# Substitutions in a nanobody against a bacteriocin-protection protein

The starting design is a 125-residue nanobody modeled against a bacteriocin-protection protein. All structures and effects on binding are computed estimates, untested by experiment.

Target sequence: MEIGKTIWFKSRKDFRKWLQKNNNRKEYLWLGFYKRHIKKTGILYPEAVEEALCFGWIDGILKRIDDQKHVIRFSPRRPKSVWSPHNINRVKKLIKQKKMRKASRQIIPQPILKKLEK

Starting nanobody, numbered sequentially along the chain: QVQLVETGGGLVQAGGSLRLSCAASGRDSDFMYMAWFRQAPGTEREFVALISLDGYTYYADSVKGRFVISRDNDKNMAYLQMNSLKSEDTAIYYCGAANYSYNGGSTKESRYEYWGQGTQVTVSS

Modelled complex:
């Protein structure tokens, strides 16, 4: 899979703005990240995943750029996609924080909804 | 090239403890997920525990409350503290790692790209 359109967001707020505009218009976006040991400003991976989940998007494949940088593909969650334990935990937290959009909550499959209630 | 090396296996009495270590080296060793799997003779490799780069942990039901996974990201190390060991814990323990967050968040072995050679843990009664 080739790296497509890439954006290096300064903050989670900027990525949230992009998602508000584009979550139902775009099929994917590659996000740029610095590796953990590189002390640069910009959106952090956990922040990006949380914002994506709020809009029904998920992270996917990671590609290395160089010793300092990598990119991760984000896209809408497909209806039959597997829910990882980590993302279930993240969504549970986001619901408690009232950060999940109503539309994104409404498309969660019933088996996953039961796990979120625990 | 990525290399994973497990250490810390051995023979231990039931009720005892062991600590496994997994050293990761190589150019792309900044993994989103590291995990432990185990395989007893005649069985498929089964999930034990995972840890994410930001510290999220998840355990198989059979080890929850007895095993603790941790990592030291500065040293590229993952650890499995195994307490209250049972004979059923006897297996070869494998360290797995993944750069892909989607893959690394799974309890399926097929979601992990890199593997160590394993270390034997034997629990005697």
């Amino acid at each position: 899979m080739e790296i497509g359109k890439t954006i290096w967001f300064k903050s989670r707020k900027d990525f949230r703005k992009w998602l508000q505009k584009n979550n139902n218009r775009k099929e994917y976006l590659w996000l740029g990240f610095y590796k953990r040991h590189i002390k640069k400003t910009g959106i952090l991976y956990p922040e990006a995943v949380e914002e994506a989940l709020c809009f029904g998007w998920i992270d996917g494949i990671l590609k290395r750029i160089d010793d300092q940088k990598h990119v991760i593909r984000f896209s809408p969650r497909r209806p039959k996609s597997v829910w990882s334990p980590h993302n279930i935990n993240r969504v549970k937290k986001l619901i408690k924080q009232k950060k999940m959009r109503k539309a994104s909550r409404q498309i969660i499959p019933q088996p996953i909804l039961k796990k979120l209630e625990k | 090239q990525v290399q994973l090396v497990e250490t810390g296996g051995g023979l231990v009495q039931a009720g005892g403890s062991l600590r496994l270590s997994c050293a990761a080296s190589g150019r792309d060793s900044d993994f989103m997920y590291m995990a432990w799997f185990r395989q007893a003779p005649g069985t498929e490799r089964e999930f034990v525990a995972l840890i994410s780069l930001d510290g999220y942990t998840y355990y198989a039901d059979s080890v929850k409350g007895r095993f603790v996974i941790s990592r030291d990201n500065d040293k590229n190390m993952a650890y499995l503290q195994m307490n209250s060991l049972k004979s059923e814990d006897t297996a070869i323990y494998y360290c797995g790692a993944a750069n892909y967050s989607y893959n690394g968040g799974s309890t399926k072995e097929s979601r992990y790209e890199y593997w160590g050679q394993g270390t034997q843990v034997t629990v005697s009664s």

In CDR1, D28 and D30 form salt bridges with target R64 and R36, M32 packs on target Y45, and Y33 hydrogen-bonds to target H86. In CDR2, L53 and D54 rest on target R36 and P46, while Y56 and Y58 lie against the target helix at P85. Framework N73 also contacts target R36. CDR3 meets a target strand, with Y100 on I61 and S101 hydrogen-bonded to D59. Each trial is compared with the baseline, the best design so far.

## Trial 1

D to T at position 54, with Y to E at position 100, is predicted to diminish binding. Binder D54 and Y100 pack on target P46 and I61, but the variant has no reliable pose. Glutamate may be a poor partner for the nonpolar I61, though either substitution could be responsible.

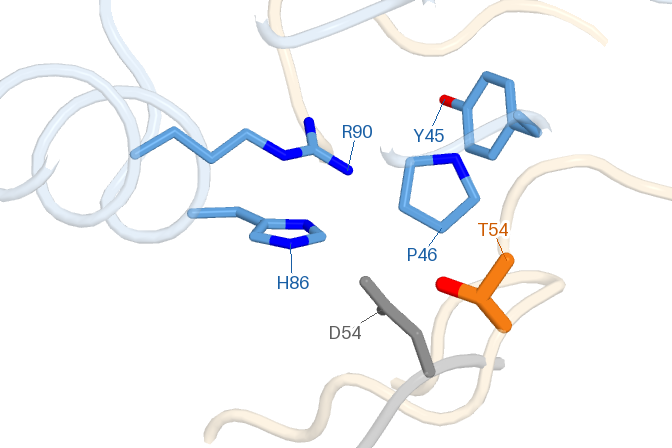
D to T at position 54 near target Y45, P46, H86 and R90, with the old side chain gray, the new one orange and target residues blue. Dashes in these pictures mark polar contacts in a single prediction; the text follows the consensus of the predictions, so the two can differ.

## Trial 2

Predicted affinity falls sharply with M to R at position 32 and Y to T at position 58. The original side chains cover the rings of target Y45 and P85; the variant cannot be placed with confidence. A charge replacing methionine and a small group replacing tyrosine could each spoil that packing.

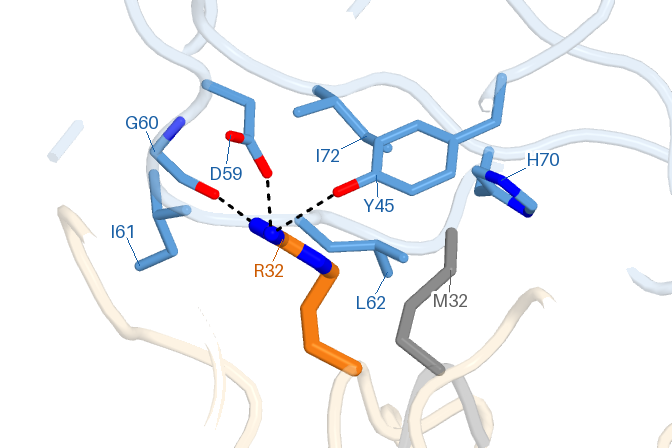
M to R at position 32, with target Y45, D59 to L62, H70 and I72.

## Trial 3

Y to F at position 33 and D to Q at position 54 bring a large predicted loss. Phenylalanine lacks the hydroxyl that lets binder Y33 hydrogen-bond to target H86, and glutamine puts a longer, neutral side chain where D54 meets target P46. With the new pose uncertain, neither explanation can be confirmed.

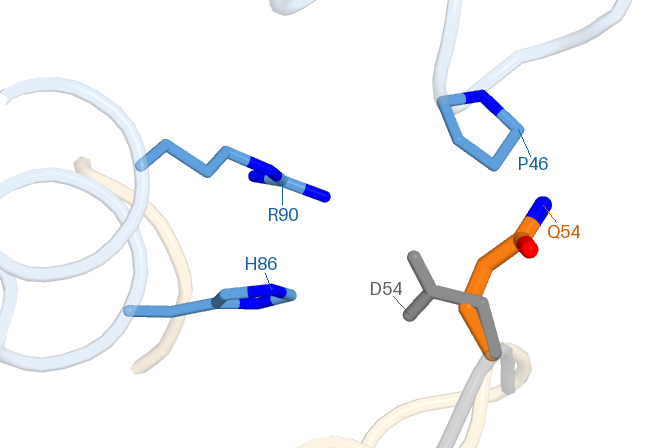
D to Q at position 54, laid onto the earlier pose beside target P46, H86 and R90.

## Trial 4

S to N at position 101 leaves predicted affinity about level. Serine packs on target Y45 and hydrogen-bonds to target D59. Asparagine gives up Y45 but bonds to both the side chain and backbone of D59, and its own backbone pairs with target G60. The extra contacts bring no clear benefit, so the baseline stays.

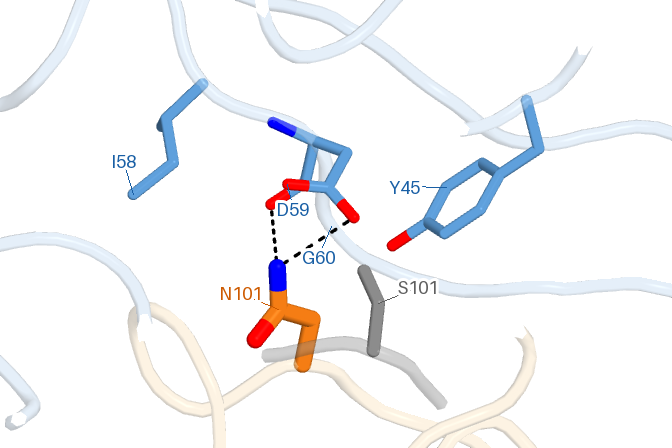
S to N at position 101, with target Y45, I58, D59 and G60.

## Trial 5

Y to D at position 33, together with Y to A at position 56, is predicted to diminish binding greatly. Both tyrosines lie against target H86, and binder Y56 also packs on target P85 and N89 and bonds to the P85 backbone. No dependable pose emerges, plausibly because two short side chains cannot cover this helix.

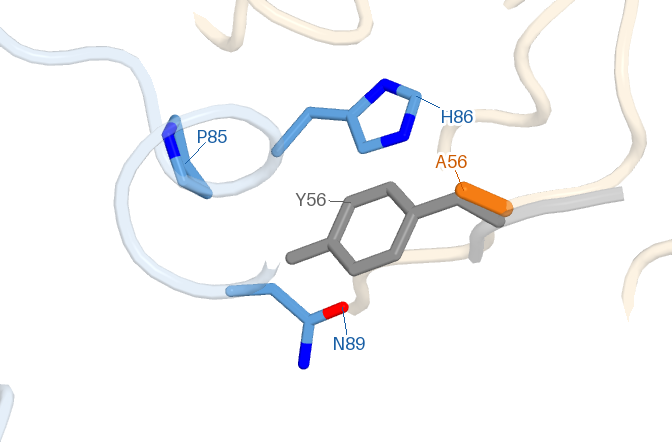
Y to A at position 56, laid onto the earlier pose beside target P85, H86 and N89.

## Trial 6

With Y to P at position 33 and G to R at position 105, predicted affinity decreases steeply. Proline cannot reproduce the tyrosine's hydrogen bond to target H86, and arginine adds bulk where glycine only grazes target S84. The pose is again unresolved. Every variant lacking binder Y33 so far has fared badly, but each carries a second substitution.

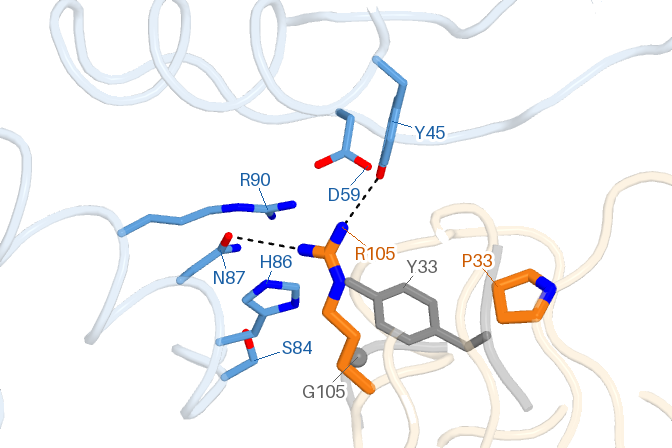
Y to P at position 33 and G to R at position 105, with target Y45, D59, S84, H86, N87 and R90.

## Trial 7

Y to L at position 100 makes little difference to predicted affinity. Leucine packs on target I61 just as tyrosine does, suggesting that this contact needs neither an aromatic ring nor a hydroxyl. The baseline keeps tyrosine.

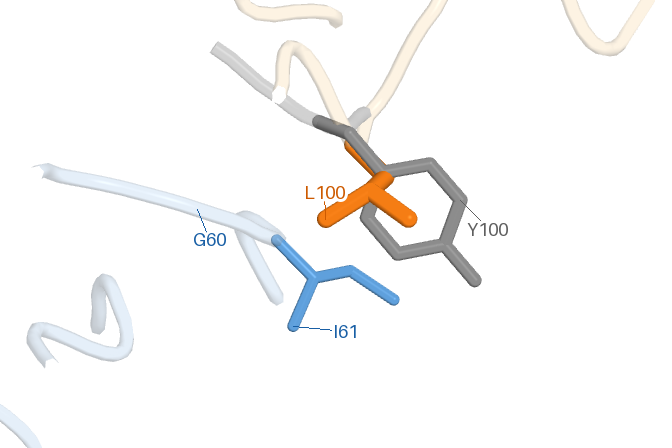
Y to L at position 100 beside target G60 and I61, with the old binder laid onto the new pose.

## Trial 8

Predicted binding is essentially unchanged by D to R at position 28. The salt bridge with target R64 dwindles to a glancing contact. Elsewhere, binder S101 gains a backbone hydrogen bond with target G60, and binder N73 stops packing on target R36. The bridge appears dispensable, or its loss is offset. The starting design remains the baseline.

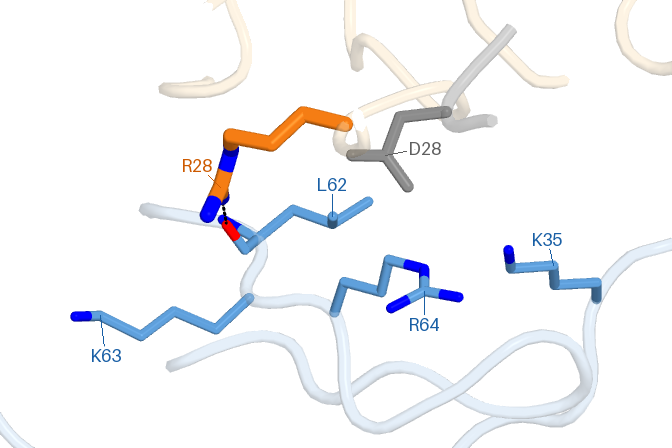
D to R at position 28, with target K35, L62, K63 and R64.

## Trial 9

N to D at position 103 is predicted to boost binding. The asparagine has no persistent target contact. Aspartate forms a salt bridge with target R77, hydrogen-bonds to target S81 and N87, and packs on target I58 and W83, while its backbone bonds to target S84 and N87. The two side chains are nearly the same size, so the likely advantage is a negative charge among hydrogen-bond donors.

Other contacts rearrange. Binder D30 gains a salt bridge with target K35, Y100 and S101 engage target G60, and Y56 lets go of target P85 and N89. This variant becomes the baseline.

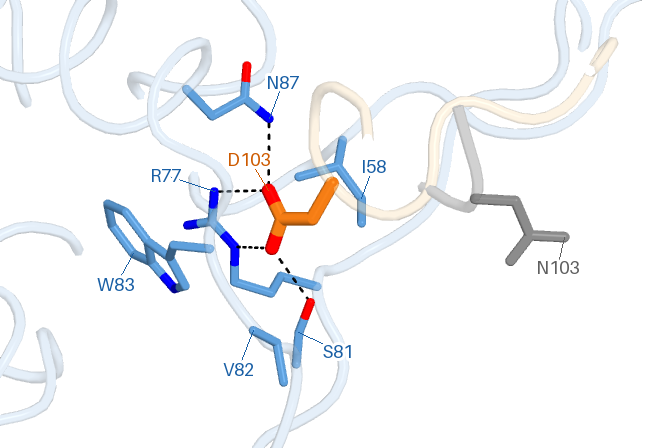
N to D at position 103 among target I58, R77, S81, V82, W83 and N87, with the old binder laid onto the new pose.

## Trial 10

D to L at position 103 produces a large predicted loss. Leucine has no charge or side-chain hydrogen bonding to offer, and none of the aspartate's contacts persists. Binder G104 also loses its backbone bond to target S84, and Y100 leaves target G60. This single substitution suggests that D103 holds the surrounding CDR3 in place.

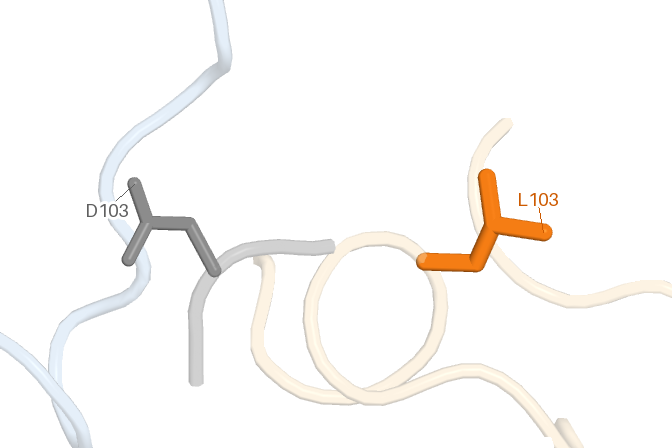
D to L at position 103, with the old binder laid onto the new pose and no target residue near enough to draw.

## Trial 11

Predicted affinity falls when M to W at position 32 accompanies D to L at position 103. Baseline M32 nestles among target Y45, L62 and I72; tryptophan lies on Y45 and P46 instead, and leucine only brushes target G60. The pose shifts, giving binder D28 salt bridges with target K35 and R64 while breaking those from binder D30 to K35 and D54 to target R90. The loss is milder than with leucine alone, so tryptophan may partly compensate.

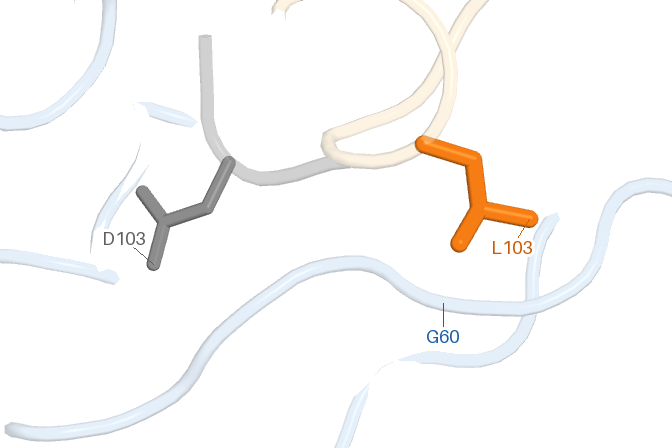
D to L at position 103 near target G60, with the old binder laid onto the new pose.

## Trial 12

N to K at position 99 and S to D at position 101 are predicted to diminish binding severely. Binder N99 pairs backbone to backbone with target L62, which lysine hardly reaches. Aspartate loses the serine's hydrogen bonds to target D59 and G60 and sets a negative charge beside D59. Binder D103 also sheds contacts with target I58, S81 and N87, although Y56 regains P85 and N89. Repulsion and disrupted strand pairing are both plausible causes.

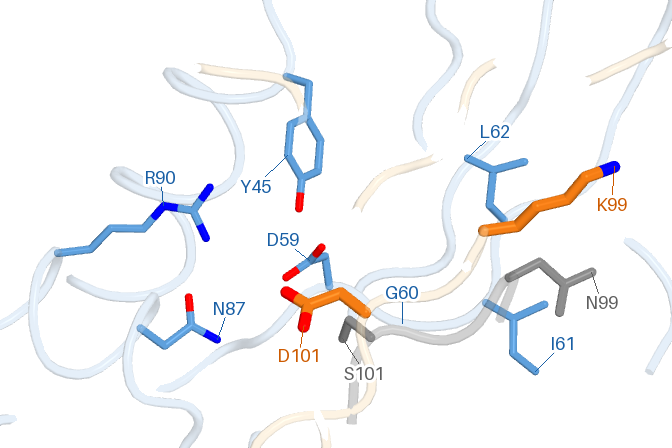
N to K at position 99 and S to D at position 101, with target Y45, D59 to L62, N87 and R90.

## Trial 13

L to I at position 53 plus G to A at position 105 gives a predicted loss. Isoleucine keeps the packing that leucine now makes on target Y45. Alanine loses glycine's light touch on target S84, while binder G104 and Y100 lose contacts with target S84 and G60. The loop may need glycine's flexibility, but the two substitutions are not separated.

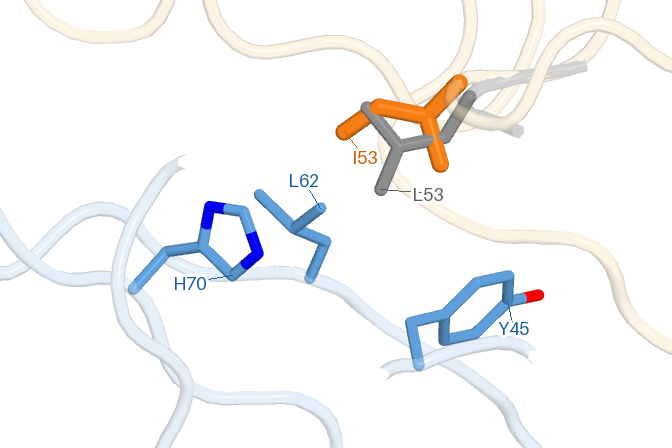
L to I at position 53, with target Y45, L62 and H70.

## Trial 14

Predicted affinity decreases markedly with D to Y at position 103 and G to F at position 104. Tyrosine packs on target I58 and V82 but makes none of the aspartate's polar contacts. Phenylalanine loses the glycine's backbone bond to target S84 and finds no lasting partner. Aromatic bulk seems a poor exchange for this polar network.

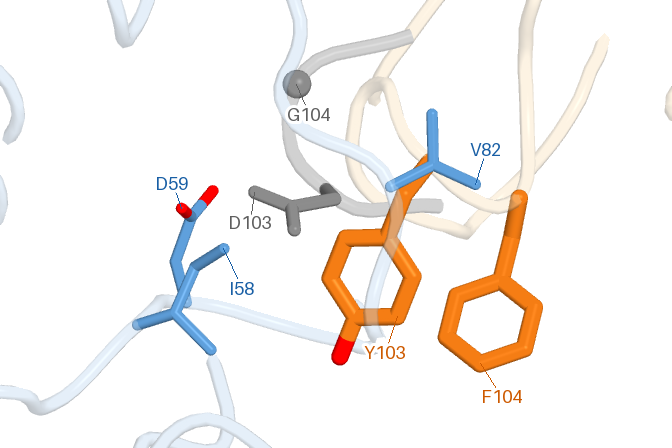
D to Y at position 103 and G to F at position 104 near target I58, D59 and V82, with the old binder laid onto the new pose.

## Trial 15

With Y to Q at position 58 and Y to R at position 100, predicted affinity rises. Glutamine only skims target P85, where tyrosine packs. Arginine keeps the contact with target I61, presumably through its long aliphatic stem, but drops target G60. Binder S101 also loses a hydrogen bond to target D59. These contacts do not explain the gain, and neither substitution can be credited alone. Both enter the baseline.

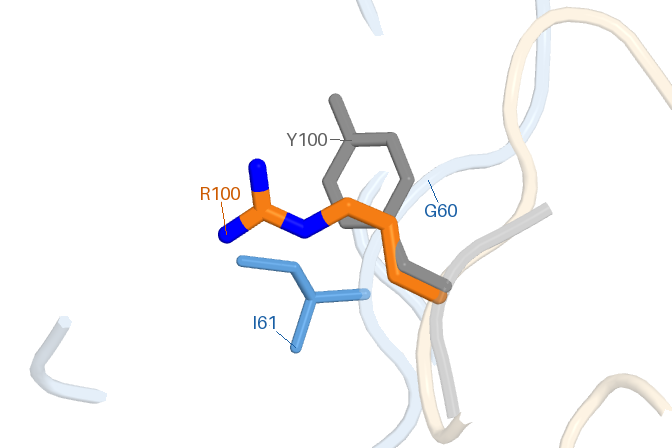
Y to R at position 100, with target G60 and I61.

## Trial 16

M to L at position 32 and S to N at position 101 are predicted to diminish binding. Leucine keeps target Y45 and L62 but misses I72, which methionine reaches. Asparagine adds hydrogen bonds to target D59, while binder D103 loses its backbone bond to target N87. Asparagine was neutral in trial 4, which casts suspicion on leucine, although that was a different baseline.

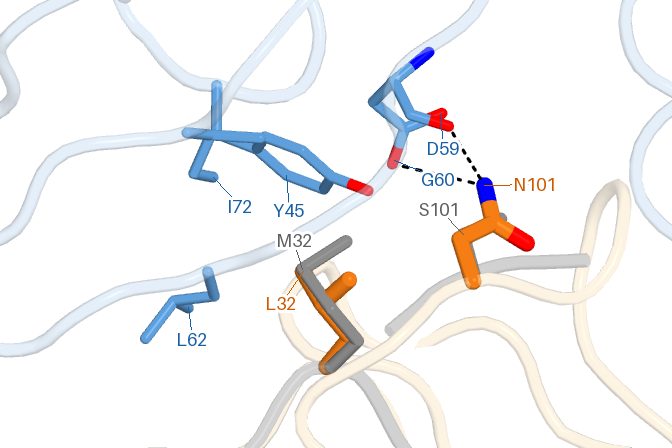
M to L at position 32 and S to N at position 101, with target Y45, D59, G60, L62 and I72.

## Trial 17

D to F at position 28 and L to F at position 53 lead to a predicted loss. Position 28 makes only marginal contact with target R64 either way. At 53, phenylalanine keeps target Y45 but trades H70 for I72, while binder M32 loses I72 and Y33 loses its bond to target H86. The larger ring may be crowding its neighbors, though it is not tested alone.

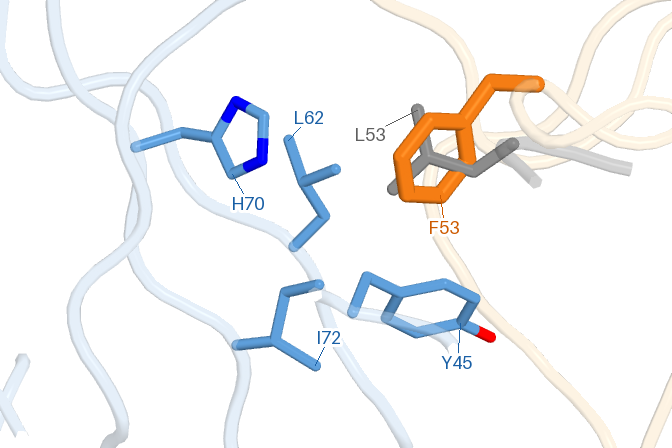
L to F at position 53, with target Y45, L62, H70 and I72.

## What this target wants

The best design is that of trial 15, with a large predicted gain over the start. It carries Y to Q at position 58, Y to R at position 100 and N to D at position 103, and its interface is modeled with confidence.

Final nanobody: QVQLVETGGGLVQAGGSLRLSCAASGRDSDFMYMAWFRQAPGTEREFVALISLDGYTQYADSVKGRFVISRDNDKNMAYLQMNSLKSEDTAIYYCGAANRSYDGGSTKESRYEYWGQGTQVTVSS

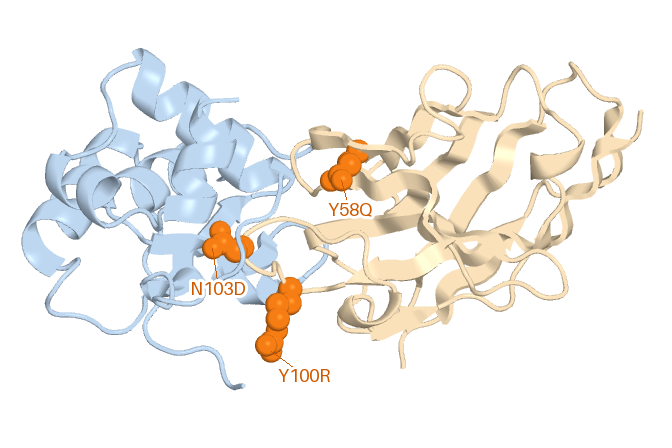
The final complex, with the target pale blue, the binder pale orange and side chains that differ from the start as orange spheres.

The predictions most clearly favor aspartate at binder position 103, paired with target R77 and hydrogen-bonded to S81, S84 and N87. Next to it, binder positions 99 and 101 pair with the target strand backbone at L62 and G60. Position 101 accepts a small, neutral polar side chain, and position 100 accepts tyrosine, leucine or arginine against target I61.

Evidence elsewhere comes mostly from paired substitutions and is less certain. It favors flexible, nonpolar M32 and L53 on the target patch formed by Y45, L62, H70 and I72, tyrosines at 33 and 56 against target H86, and glycines at 104 and 105. Binder D30 and D54 supply salt bridges to target K35 and R90, and framework D74 bonds to target H37.

The predictions argue against hydrophobic replacements for binder D103 and, more tentatively, against a negative charge beside target D59, added bulk at binder positions 53, 104 and 105, and removal of binder Y33.